The target is a plasmid stabilization protein from an unclassified member of the Elusimicrobiota, or possibly one domain of it. The site spans helices, a strand and loops, mostly near its N-terminus. Every structure and outcome here is a computer prediction, and no binding has been measured.

The target's sequence is: MSPSVRNIHNVQLAPGAVRDLDKIHEPDLSRLQPHILSFEHNPRPHGSLKLKAAIHRVRVGDWRILYAIDDKQQTVTSLRVLRRSERTYKGI

The starting design, an 89-residue minibinder, is: EVNIFRVLYEFQEIKNNAKNPEDLLEKFIKFKKKYGKLLSEKEKKEIFGFSLRNIAQGFDEEDRIWFFKELTKEFPKDSDLYEFAKFLN

Backbone model:
Amino acid sequence: MSPSVRNIHNVQLAPGAVRDLDKIHEPDLSRLQPHILSFEHNPRPHGSLKLKAAIHRVRVGDWRILYAIDDKQQTVTSLRVLRRSERTYKGI
Amino acid sequence: EVNIFRVLYEFQEIKNNAKNPEDLLEKFIKFKKKYGKLLSEKEKKEIFGFSLRNIAQGFDEEDRIWFFKELTKEFPKDSDLYEFAKFLN
């Protein structure tokens, strides 16, 4: 595995995402980890949905990862990690 | 048990708050020693690999070569680090 450093995005976690992830237990944490880290190489994976502006959403099992992409600065920031049945349809 | 996202967030804080490459090196050495004791071998490979790619992305060539040279001196038995340093060369 030898991806070029120039072609990766810097993966970051907003405080809200860190707080969300603190409440999630195994095996869900282990399932979420590769998806969040893979934004480094693939900020727009299959199944990712652009919601508005720079904000995107992807589903992982019972969870949704809400994240922002900044291609100019080459960053992907996970904003929230919310359970799929939460008020995502109305509150966000 | 260690939440790996807290570990990643701690790294993010170190990288974002470092004053210069020497400061980042000192803080990262402490970070690597702390979590080298707490993480499984699989977790260390993933987390330190991720961390080093992010550090390398932020450096020009001169600082990158210096940083990884000094880091391998600090961890001479770390074969994964050596392989990673060769890749980013």

The binder meets the target mainly through its first and third helices. Each trial makes changes to the reference, the leading design at that point, and is compared with it.

What do I29V and N54Q do to the starting design? They bring a large predicted gain and become part of the reference. Position 29, in the second helix, makes no lasting target contact with either side chain. In the third helix, Asn54 only rests against the target's Asn10, while Gln54 also hydrogen-bonds to Glu40 and the backbone of His9 and Val11. Its extra methylene probably brings the amide within reach, though the changes are not tested separately.

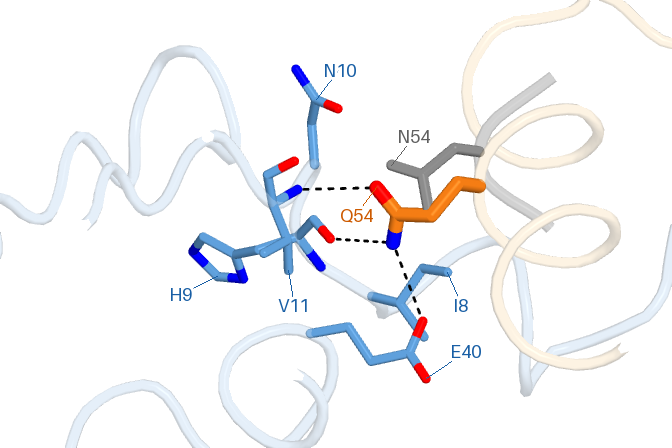
N54Q beside the target's His9, Asn10, Val11 and Glu40, with the old side chain gray, the new one orange and target residues blue. Only one of the repeated predictions is pictured each time, with dashes for its possible hydrogen bonds; a bond that most other predictions lack is treated as absent in the text.

How do E1A and N3R fare in the binder's opening loop? The design comes out ahead in the prediction and becomes the reference. Ala1 removes a negative charge near the target's Glu26. Where Asn3 only grazes the target, Arg3 hydrogen-bonds to the backbone of Leu21, Asp22 and Ile24. Arginine suits backbone carbonyls well, but either change could be helping.

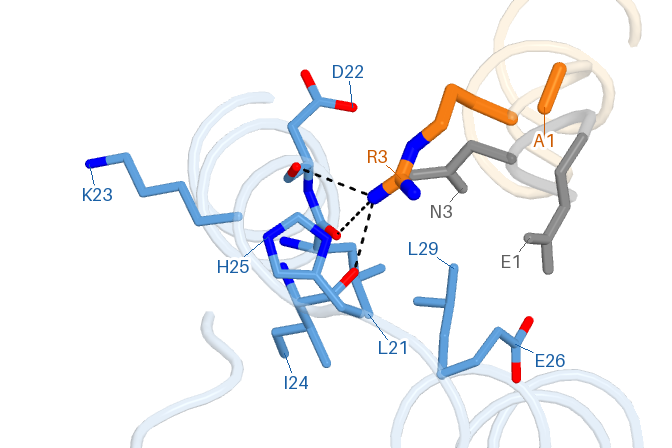
N3R and E1A with the target's Leu21, Asp22, Ile24 and Glu26.

What about R3F with E46T? This pair is much less likely to bind, by the model. Phe3 gives up the arginine's backbone bonds and finds no stable contact. In the third helix, Glu46 hydrogen-bonds to the target's Gln33 and lies against Leu37, whereas the shorter Thr46 only brushes them.

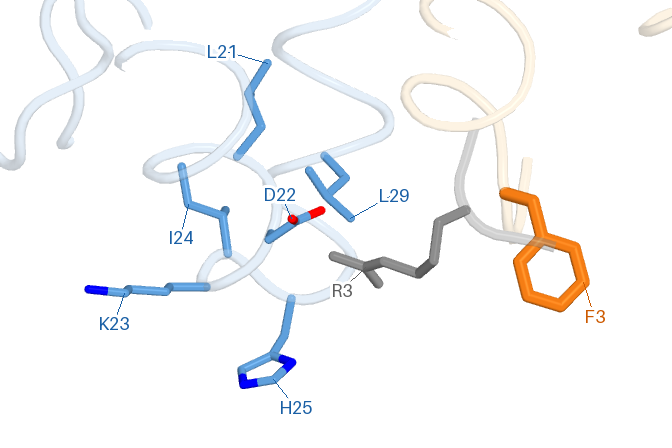
R3F near the target's Leu21, Asp22 and Ile24.

Where do F5Y, I47M and Q57M lead? To a large predicted loss. In the first helix, Tyr5 gains hydrogen bonds to the target's Leu21 and Asp22 but leaves Ile36, part of the greasy patch around Phe5. Position 47 stays marginal. Met57, in the third helix, loses the glutamine's contact and backbone bond with the target's Ile8. Added hydrogen bonds evidently do not guarantee a gain.

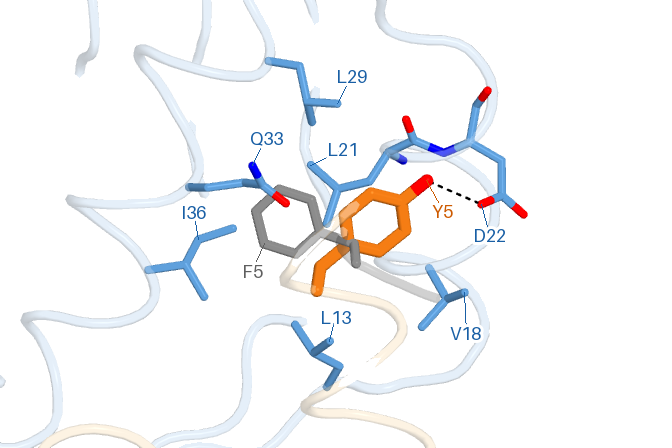
F5Y among the target's Leu21, Asp22, Leu29, Gln33 and Ile36.

How does R3F do alongside L8I and N16S? It falls far behind in the prediction. This time Phe3 nestles against the target's Leu21, Asp22 and Leu29, but its ring cannot supply the arginine's hydrogen bonds. In the first helix, the binder's Ile8 meets the target's Leu37 as leucine does, while Ser16 drops the bond from Asn16 to the target's Gln12.

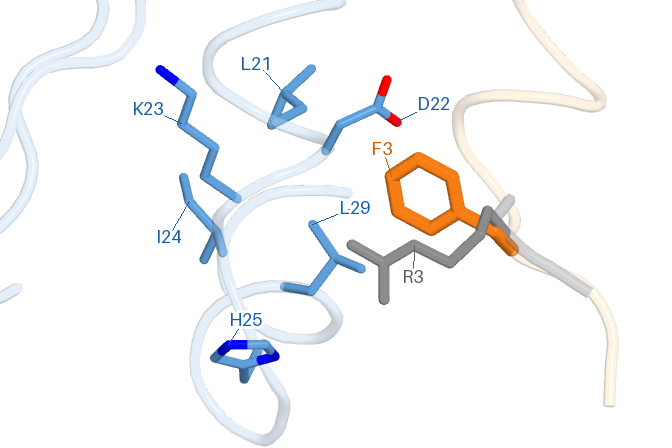
R3F with the target's Leu21, Asp22, Ile24 and Leu29.

And methionine at two positions, F5M and Q54M? The result is a predicted loss. Met5 keeps most of the phenylalanine's neighbors, trading the target's Leu29 for Leu13. Met54 lies against the target's Asn10 and Glu40 but makes none of the glutamine's hydrogen bonds, plausibly the greater cost.

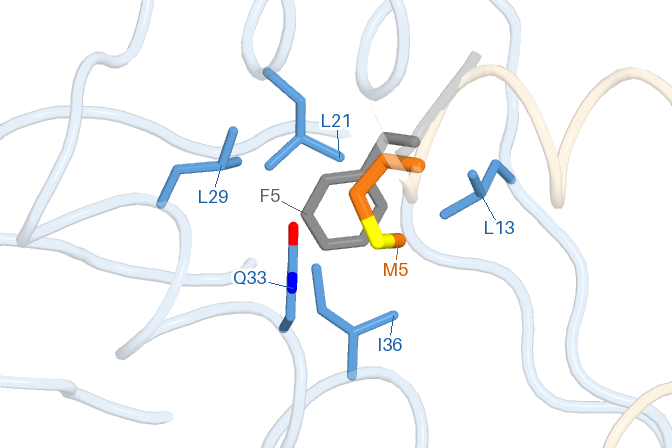
F5M among the target's Leu13, Leu21, Leu29, Gln33 and Ile36.

What happens when V29I and Q54N restore the starting residues? The design is less likely to bind, by the model. Position 29 again stays off the target. Asn54 manages a bond to the target's Glu40 but misses the backbone of His9 and Val11, supporting the idea that the amide needs glutamine's length.

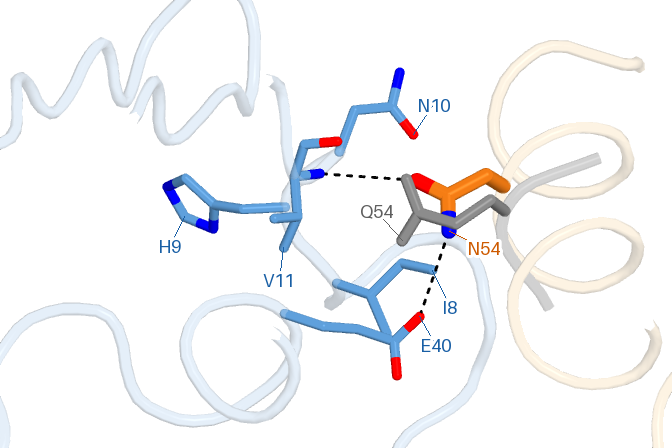
Q54N beside the target's His9, Asn10, Val11 and Glu40.

What comes of R6N, Q12L and Q54H? Together they come out far behind in the prediction. In the first helix, Asn6 reduces the arginine's salt bridge with the target's Asp22 to a hydrogen bond and leaves Val18. Leu12 stays in contact but cannot bond to the target's Leu13 backbone as glutamine does. His54 keeps the bond to the target's Val11 but loses those to His9 and Glu40.

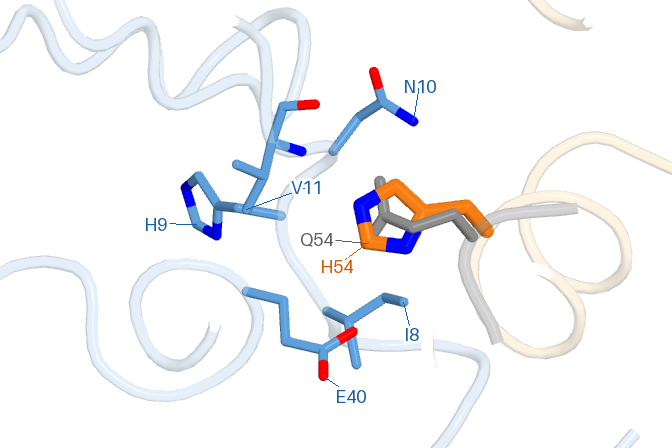
Q54H with the target's Ile8, His9, Asn10, Val11 and Glu40.

How does the model treat a pair of tyrosines, N16Y and Q57Y? It predicts a large loss. Tyr16 abandons the hydrogen bond to the target's Gln12. Tyr57 still leans on the target's Ile8 but no longer bonds to its backbone. The rigid rings seem unable to place their hydroxyls where the amides were.

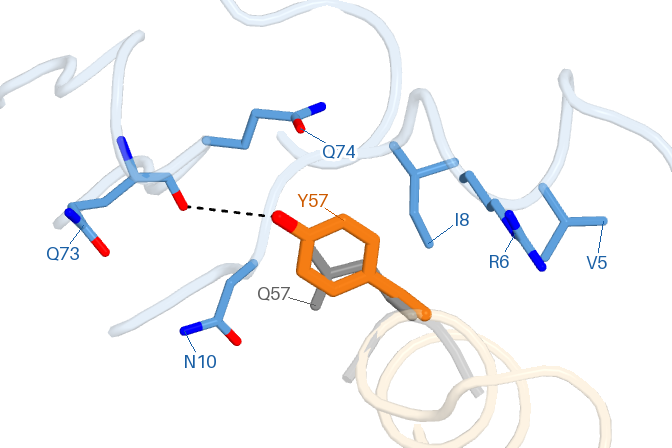
Q57Y near the target's Val5, Ile8 and Asn10.

What is the effect of I4M with Q54F? Binding becomes much less likely, by the model. Ile4, in the first helix, sits against the target's Gln33, which Met4 only skims. Phe54 touches the target's Asn10, but its side chain has nothing to offer the nearby backbone or Glu40 as a hydrogen-bond partner.

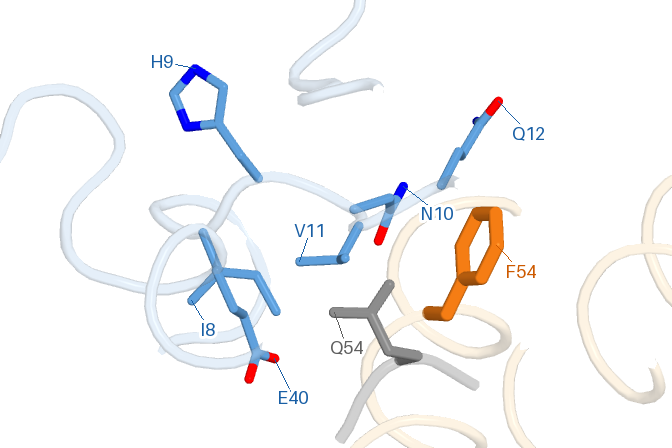
Q54F beside the target's His9, Asn10, Val11 and Glu40.

What if E46F and R53L make the third helix more hydrophobic? The predicted loss is large. Phe46 covers the target's Gln33 and Leu37 without the glutamate's hydrogen bond. Leu53 still meets the target's Glu40 but forfeits the arginine's salt bridge and its contact with Val5. Nonpolar contact looks like a poor exchange for these polar pairings.

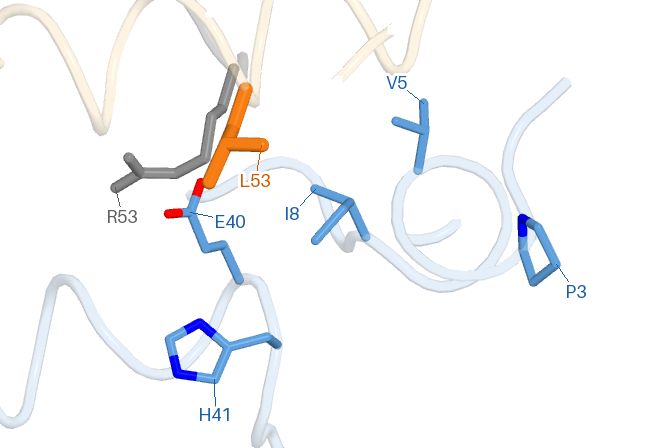
R53L with the target's Val5 and Glu40.

How do R3Y and F50V compare with the reference? They land far behind in the prediction. Tyr3 rests on the target's Asp22 without the arginine's backbone bonds. In the third helix, Phe50 spans the target's Val11, Leu37 and Glu40, while little Val50 only grazes Glu40, probably leaving a gap.

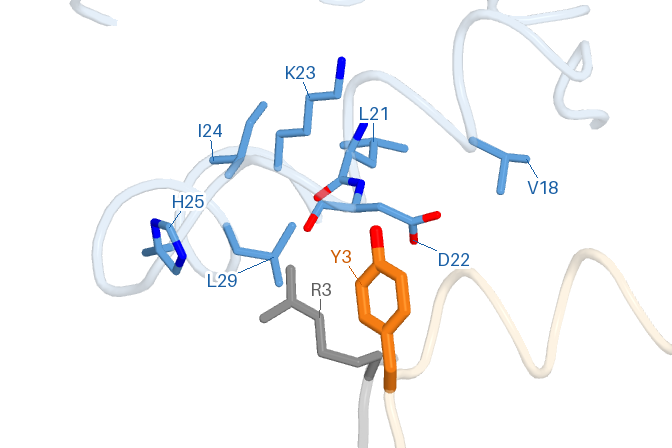
R3Y near the target's Leu21, Asp22 and Ile24.

What follows from Q57K, D60N and N89Q? A predicted gain, and all three enter the reference. Lys57 keeps the glutamine's hold on the target's Ile8 and adds hydrogen bonds to the Arg6 backbone and to Gln74. The binder's Arg64 also comes to meet the target's Met1. Loop positions 60 and 89 make no lasting target contact before or after, so lysine's long reach and amino group are the likeliest explanation, though the changes arrive together.

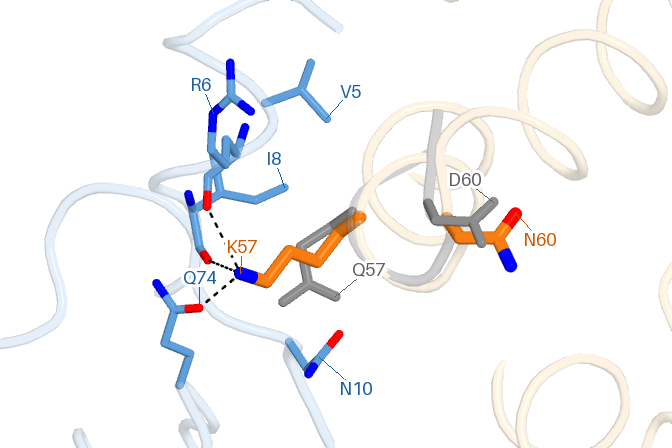
Q57K and D60N with the target's Arg6, Ile8 and Gln74.

What about Q12Y paired with L88I? The design is far less likely to bind, by the model. Tyr12 bonds to the backbone of the target's Val11 instead of Leu13, and the binder's Asn16 loses its bond to the target's Gln12. Position 88, in the fifth helix, is peripheral either way, which points suspicion at the tyrosine.

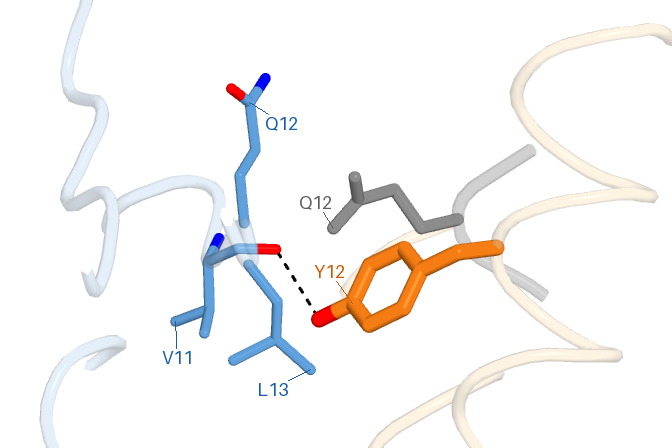
Q12Y beside the target's Val11, Gln12 and Leu13.

How do Q12H, K15G and A56N turn out? They produce a large predicted loss. His12 likewise switches from the target's Leu13 backbone to Val11, and the binder's Asn16 again loses its bond. Gly15 gives up a faint contact with the target's Asn10 and may loosen the first helix. Asn56 settles against the target's Met1, which alanine only brushes, without making up the difference.

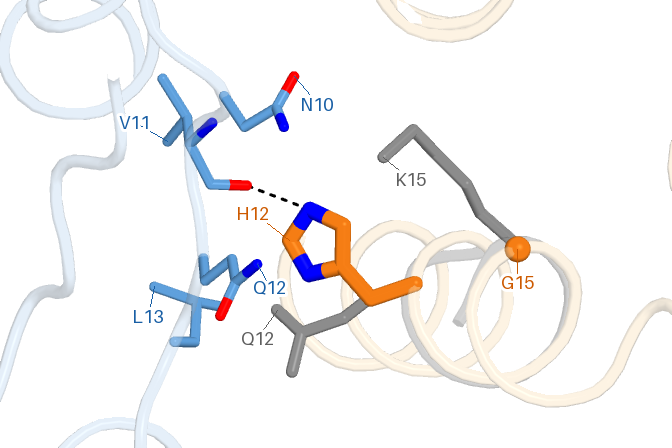
Q12H and K15G with the target's Asn10, Val11, Gln12 and Leu13.

Where do R6I and E46N leave the design? Far behind in the prediction. Ile6 loses the salt bridge to the target's Asp22 and hardly reaches Val18. Asn46 seems too short to hold the target's Gln33 and Leu37. The binder's Arg3 picks up a salt bridge to Asp22, but that does not rescue the pair.

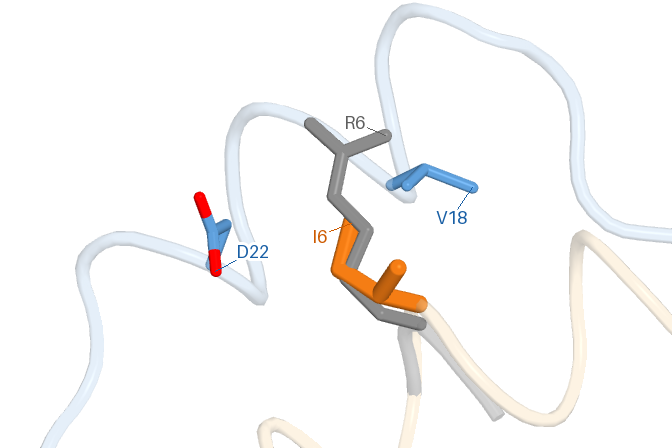
R6I near the target's Val18 and Asp22.

The best design overall carries E1A, N3R, I29V, N54Q, Q57K, D60N and N89Q. It comes out far ahead of the start in the prediction, and the model is confident in its interface.

Its sequence is: AVRIFRVLYEFQEIKNNAKNPEDLLEKFVKFKKKYGKLLSEKEKKEIFGFSLRQIAKGFNEEDRIWFFKELTKEFPKDSDLYEFAKFLQ

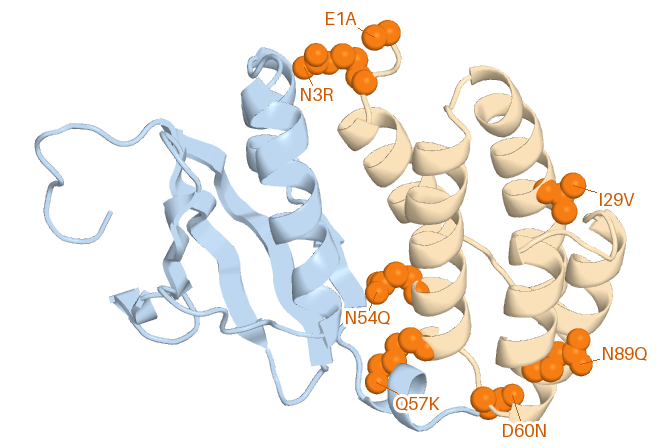
The final complex, with the target pale blue, the binder pale orange and side chains that differ from the start as orange spheres.

So what does this target want? With changes always tested in groups, each preference is an inference, but the predictions favor long polar side chains that reach its exposed backbone. The binder's Arg3 serves the target's Leu21, Asp22 and Ile24, its Gln12 serves Leu13, its Gln54 serves His9 and Val11, and its Lys57 serves Arg6 and Ile8.

They also favor pairing the target's polar side chains: Asp22 with the binder's Arg6, Glu40 with Arg53, Gln33 with Glu46, and Gln12 with Asn16. Hydrophobic bulk belongs at the binder's Phe5, against the target's Leu21, Leu29 and Ile36, and at Phe50, against Val11 and Leu37, with support from the binder's Ile4, Leu8 and Tyr9.

By the model, the things to avoid are shortening those polar side chains, swapping them for rings or greasy groups, shrinking Phe50, and probably placing a negative charge near the target's Glu26.